# Side-chain changes in a helical minibinder against a Myotis protein

The site posed a problem of mixed chemistry: a binder had to cover exposed aromatic and aliphatic side chains on β-strands while accommodating the lysines, acidic residues and polar loops around them. The target was selection and upkeep of intraepithelial T-cells protein 1-like from Myotis, possibly a single domain of it.

Target sequence: SERTWHQEPERGQCVWRRGVSVKHISVAFTLKPWSLTSFTEQFTVRSSRSLQVVLVGGHTELSCQLSPPQSAEHMQVGWYRDHYQPISVYKKEKKLSGKSTQNYTNHTVLLKDALGEGKMTLRIHNASITDEGKYHCFFKDGDISEEAVVDLKVA

Starting binder sequence: NKIIKKIKKLLDIIAYIKKKDKNSEEAKIFIDFLKDKIIKLAKSLSSRARKKIIKRLKKILAA

Folding the sequences together gives this model.
Amino acid sequence: SERTWHQEPERGQCVWRRGVSVKHISVAFTLKPWSLTSFTEQFTVRSSRSLQVVLVGGHTELSCQLSPPQSAEHMQVGWYRDHYQPISVYKKEKKLSGKSTQNYTNHTVLLKDALGEGKMTLRIHNASITDEGKYHCFFKDGDISEEAVVDLKVA
Amino acid sequence: NKIIKKIKKLLDIIAYIKKKDKNSEEAKIFIDFLKDKIIKLAKSLSSRARKKIIKRLKKILAA
């Protein structure tokens, strides 16, 4: 059978409930609690280094972390290269029998065990000259997304 | 305008990914990130330019 999933319920969790019969007063009193807070929790993304060097055939790790530190386990996260070439993306999925990670390259591994601390690491094995370039990490929490860049040199 | 040039490039990338990976859940995740990046960049543009970009984005996503 095809994948079946429900959008979040809308009624029983987000609106005022009219629990009494008030026939004499008809007032449209919908407060939009989420619309009253134009702020969402802000964060920035920091790479551990702006420049990383690896020898041909070697391995290296590129790391990014949220500032201030906070859990990223609920976020969409990943790495991409210039010009928006995805390397690895991750989002926790209920309907896909657990976690979902797409790795677009054979020689990289996304390390996710520190997402609870807001940290994400891309491990690159057997580096070649074609691995040289700019690597971007991103964290997206609803409408907020931030990123950082690491320049990888292969020597 | 450098901002509009960046947005056009991002729109082309989204269209390319949809054509190549149209059913991939992971591609949808990355496209969603790129969509938000476009919207964020478009906030600095005139209302007319922003509306054109959003219309184009909706067309690409619906295809």

All structures and outcomes described here are predictions from a model, and none was tested in the laboratory.

In the 63-residue starting binder, helix 2 made most of the contacts, lying across target Y80, V89 and F138, while L10 and I13 of helix 1 rested against target Y84. Below, residues numbered 76 or higher belong to the target and all others to the binder. Each design was made from, and compared with, the best one so far, called the working design.

## I29T/F33N

I29T/F33N was predicted to impair binding severely. In helix 2, I29 had rested against target Q76 and K91, and F33 against Y80, F138 and S145. With smaller, polar side chains at both positions, the model could not place the binder reliably. Lost nonpolar surface was a likely cause, although this design could not separate the mutations.

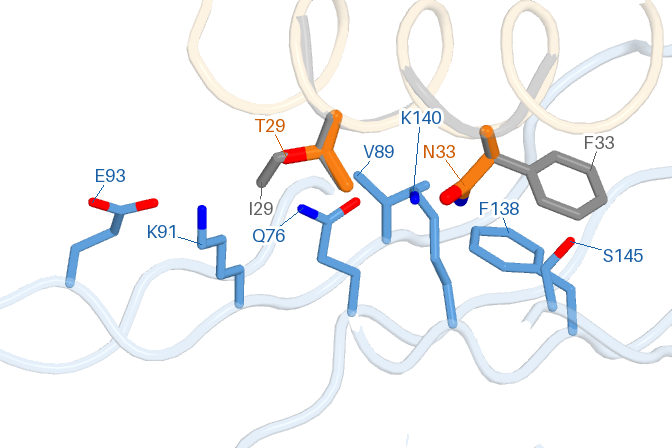
I29T/F33N laid onto the earlier pose near target Q76, K91, F138 and S145, with old side chains gray, new ones orange and target residues blue. Dashes in these pictures mark polar contacts in a single prediction; the text goes by what most predictions agree on, which may be fewer bonds.

## I29T

With I29T alone, predicted affinity fell, though less steeply than for the pair. The binder's position was again uncertain. Threonine keeps the β-branch of isoleucine but is shorter and carries a hydroxyl, so it probably covered the hydrocarbon portions of target Q76 and K91 less well.

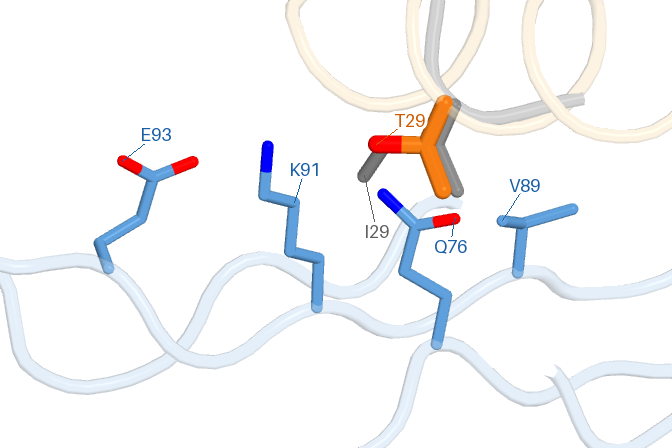
I29T with target Q76, V89, K91 and E93.

## F33N/K40E

The F33N/K40E design was much less likely to bind, by the model, and no dependable arrangement of the complex emerged. K40, in helix 2, had only grazed target S145, whereas F33 had lain against Y80 and F138. Losing the ring was the more obvious explanation, but the charge reversal may have contributed.

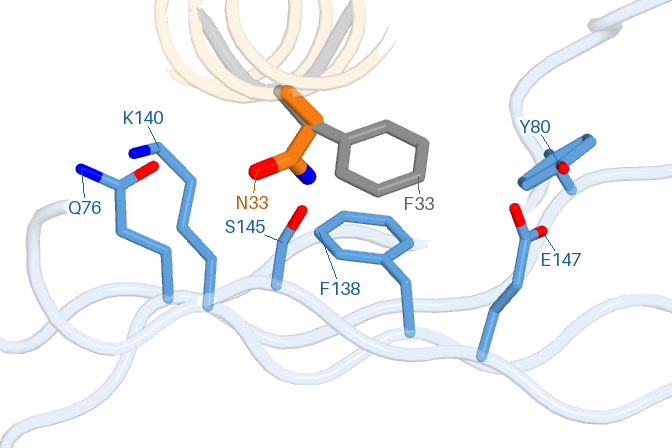
F33N from F33N/K40E, laid onto the earlier pose near target Y80, F138 and S145.

## F33R

F33R was expected to reduce affinity sharply. The model found no convincing placement, showing that a change at position 33 alone could disrupt the predicted complex. Arginine is large and has a flat end group, but its charge is costly to bury and probably suited the aromatic surface of target Y80 and F138 poorly.

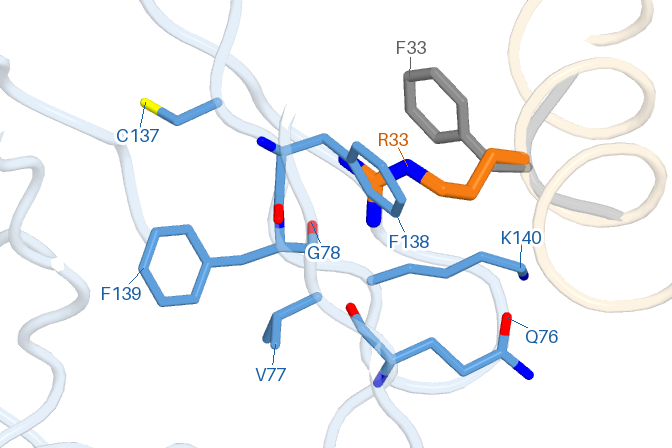
F33R laid onto the earlier pose near target Q76, F138 and K140.

## A27I/I29D

The modelled interface deteriorated greatly with A27I/I29D, and the binding geometry was unresolved. A27, in helix 2, had made only glancing contact with target Y104. Aspartate at 29 might have been expected to pair with target K91, but it removed nonpolar surface, as threonine had, and is a weak helix former. Added bulk at 27 could also have been responsible.

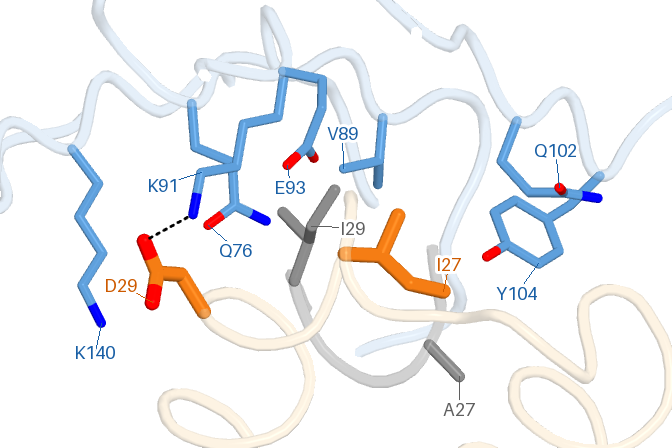
A27I/I29D with target Q76, K91, E93 and Y104.

## F30M/D32S

Predicted affinity fell steeply with F30M/D32S. F30 had sat in the middle of the interface, against target Y80, Y84, P86, V89 and F138, and its helix 2 neighbor D32 had formed a salt bridge with K140. The design exchanged the ring and removed that charge, and the model no longer settled on a binding mode.

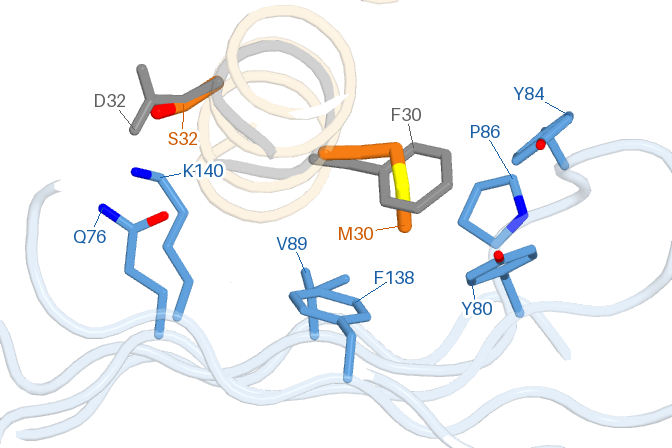
F30M/D32S laid onto the earlier pose near target Y80, Y84, F138 and K140.

## F30M

F30M by itself was also predicted to impair binding severely, with no trustworthy placement. It was therefore enough to account for the previous result, leaving the effect of D32S unknown. Methionine is hydrophobic but narrow and flexible, which suggested that this cluster of target residues called for the breadth and rigidity of a ring.

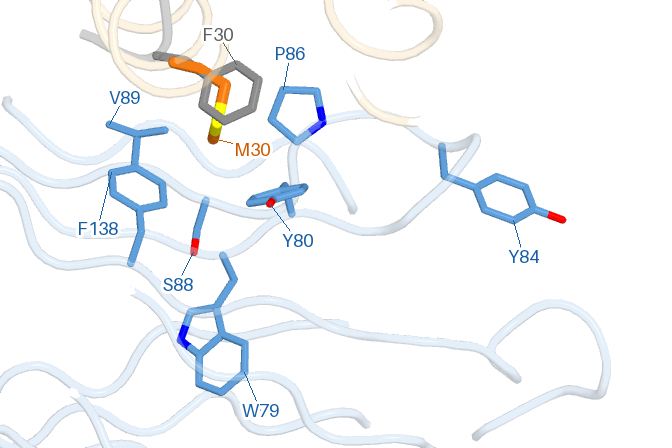
F30M with target Y80, Y84, P86, V89 and F138.

## K37M

K37M left predicted affinity essentially unchanged. In helix 2, K37 had lain against target Y84 and formed a salt bridge with E147. Methionine kept the Y84 contact but lost the bridge, and binder L34 also lost contact with Y84. The ion pair thus appeared dispensable when a long side chain remained. The starting sequence stayed the working design.

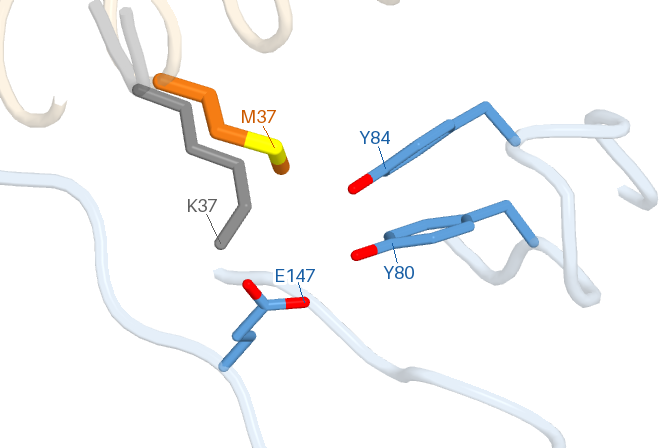
K37M with target Y80, Y84 and E147.

## S24D

S24D was predicted to improve binding. S24, in the loop before helix 2, had made no consistent contact with the target, whereas D24 formed a hydrogen bond to Q102. A carboxylate is a good acceptor for a glutamine amide, and this added link to a polar loop plausibly explained the gain. The S24D variant became the working design.

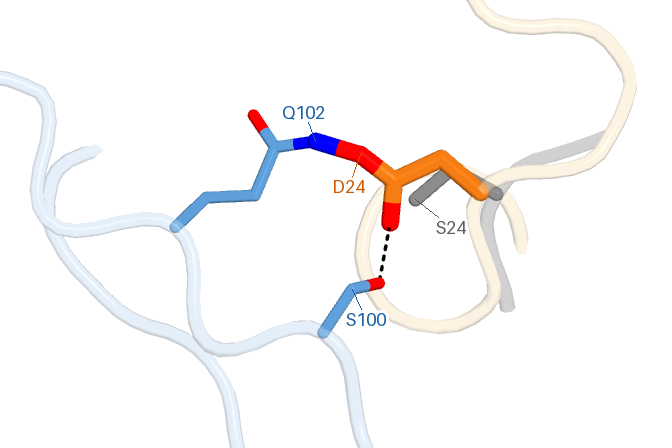
S24D with target S100 and Q102.

## D24E/F33Y

By the model, D24E/F33Y was far less likely to bind. Its position on the target could not be established. Glutamate lengthened the side chain that had bonded to target Q102, and tyrosine added a hydroxyl to the ring facing Y80 and F138. Poor tolerance of polar groups at 33 would fit the asparagine and arginine results, but neither mutation was examined alone.

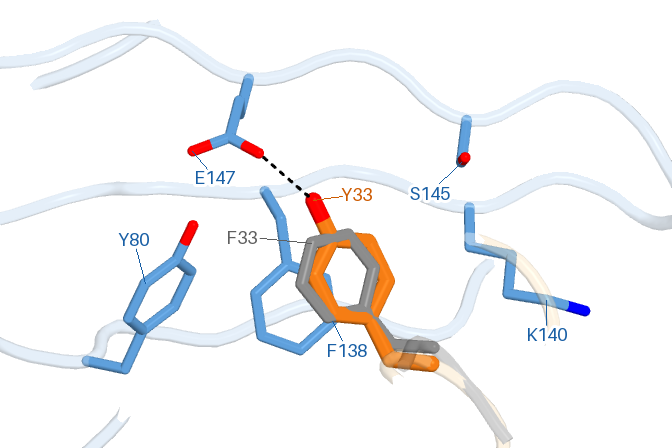
F33Y from D24E/F33Y, with target Y80, F138 and S145.

## E26Q

With E26Q, the modelled interface deteriorated. Near the start of helix 2, E26 had contacted target V89, S100, T101 and Q102 and hydrogen-bonded to the T101 backbone. Q26 bonded instead to the K99 backbone and touched K99, S100 and Q102, leaving V89 and T101. Despite its similar size, the neutral amide seemed to seat this end of the helix less well than the carboxylate.

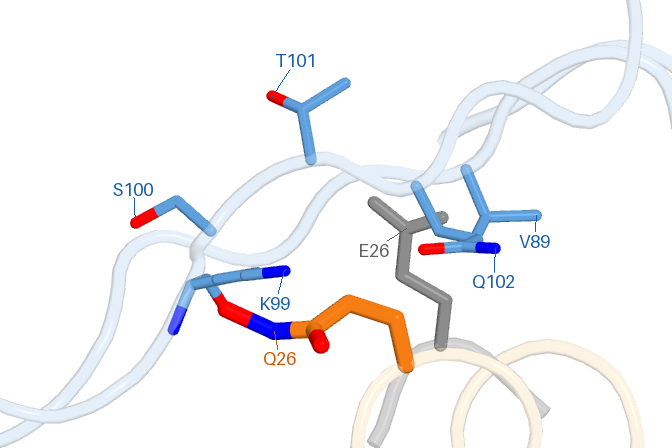
E26Q with target V89, K99, S100, T101 and Q102.

## D36W

D36W was expected to reduce affinity. D36, in helix 2, had formed a salt bridge with target K140; tryptophan lay against K140 and D143 without it. Elsewhere, D32 gained a hydrogen bond to Q76 but stopped packing against K140, and E26 lost its S100 contact and its bond to the T101 backbone. These scattered changes suggested that the bulky ring had shifted the helix.

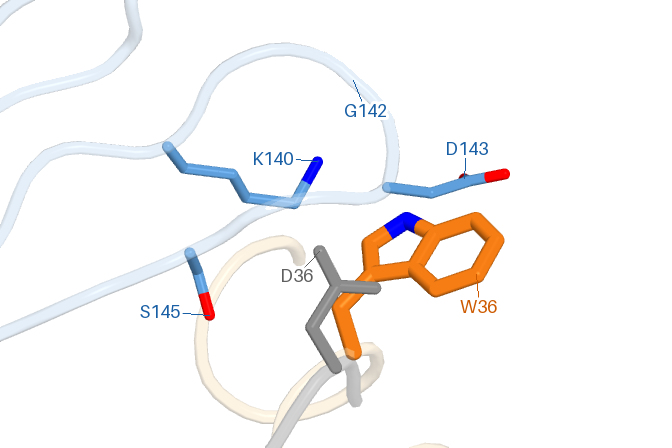
D36W with target K140, G142, D143 and S145.

## E26L/K37A

A large fall in predicted affinity followed E26L/K37A, and the complex had no well-defined geometry. Leucine could not reproduce the side-chain hydrogen bond from E26 to target T101, while alanine gave up both the charge and the length with which K37 had reached E147 and Y84. The E26Q and K37M results made position 26 a likely contributor, although truncation at 37 could also have mattered.

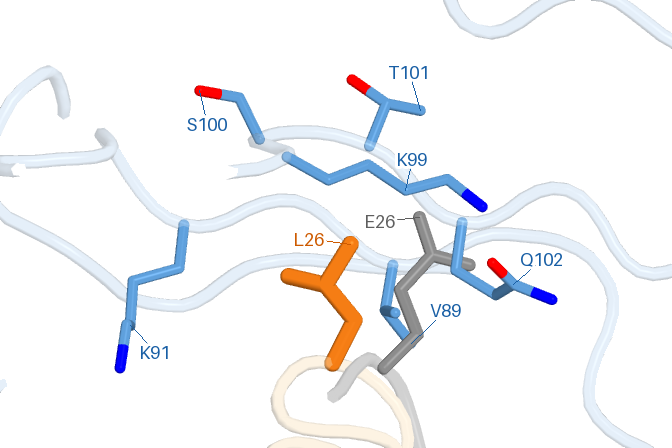
E26L from E26L/K37A, with target V89, S100, T101 and Q102.

## I17Y

Predicted affinity rose with I17Y. In helix 1, I17 had not engaged the target consistently. The longer tyrosine lay against target P86 and hydrogen-bonded to the Y84 backbone. Aromatic rings pack well on proline, and the new contacts apparently outweighed the loss of the bond between E26 and the T101 backbone. I17Y joined S24D in the working design.

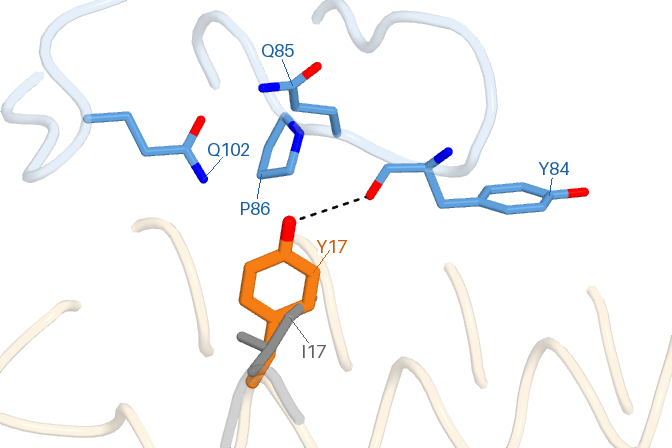
I17Y with target Y84, Q85, P86 and Q102.

## L10V/D36V

L10V/D36V was expected to enhance affinity. In helix 1, V10 kept the contact that leucine had made with target Y84. V36 gave up the salt bridge to K140 but lay against K140, D143 and S145. D32 also lost its K140 contacts, and Y17 its bond to the Y84 backbone.

A compact nonpolar group may have fitted position 36 better than tryptophan and avoided placing an acid beside target D143. With several polar contacts lost, however, the structure only partly explained the gain, and neither mutation could be credited alone. Both were carried forward.

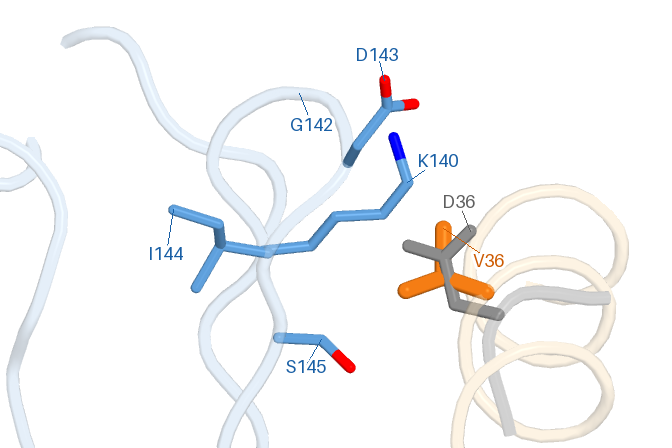
D36V from L10V/D36V, with target K140, D143 and S145.

## K6E/K35R

The modelled interface improved with K6E/K35R. In helix 1, K6 had only brushed target Y84, whereas E6 lay against it and formed a hydrogen bond. In helix 2, K35 had lacked a stable partner, whereas R35 formed a salt bridge with D143, though close to the like charge of K140. D32 regained its packing and salt bridge with K140. Either new polar interaction could have contributed, and both mutations were retained.

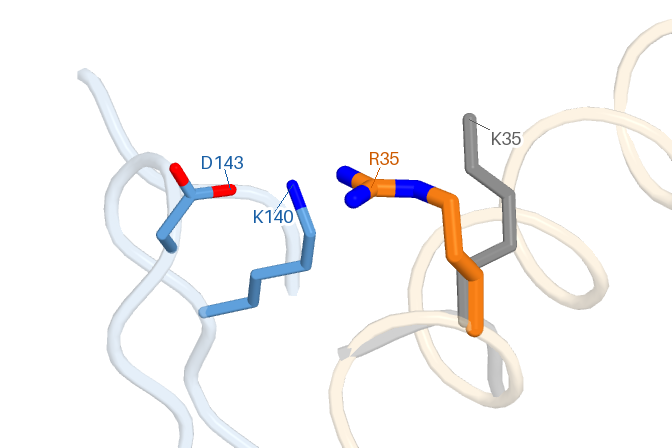
K35R from K6E/K35R, with target K140 and D143.

## The final design

The best design carried K6E/L10V/I17Y/S24D/K35R/D36V and was predicted to bind far better than the starting binder, with a confidently modelled interface.

Final binder sequence: NKIIKEIKKVLDIIAYYKKKDKNDEEAKIFIDFLRVKIIKLAKSLSSRARKKIIKRLKKILAA

In this complex, E26 again bonded to the target T101 backbone, and K40 formed a hydrogen bond to the S145 backbone and a salt bridge with E146. The bond from D24 to Q102 was no longer evident, so its lasting contribution was uncertain.

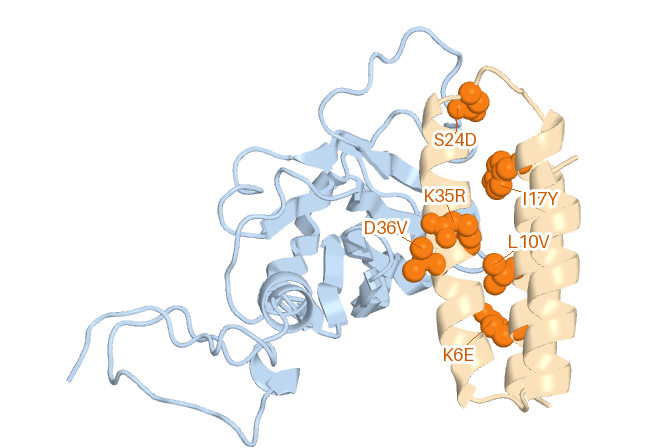
The final complex, with the target pale blue, the binder pale orange and side chains that differ from the start as orange spheres.

## What the predictions favor at this site

The predictions favored a nonpolar core on helix 2: phenylalanines at 30 and 33 against target Y80 and F138, and isoleucine at 29 against Q76, V89 and K91. Target Y84 was covered by binder V10, I13, F30, L34 and a long side chain at 37, either lysine or methionine. Tyrosine at 17 extended this surface to P86.

At the edges, the model preferred glutamate at 26 and aspartate over serine at 24, beside the target loop containing T101 and Q102. Glutamate at 6 with arginine at 35, and valines at 10 and 36, were favored as pairs whose separate effects remained unknown.

The predictions argued against polar or charged replacements at 29 and 33, methionine in place of the ring at 30, removal of the charge at 26, and a side chain as bulky as tryptophan at 36. Individual salt bridges at the rim appeared more expendable than the nonpolar core.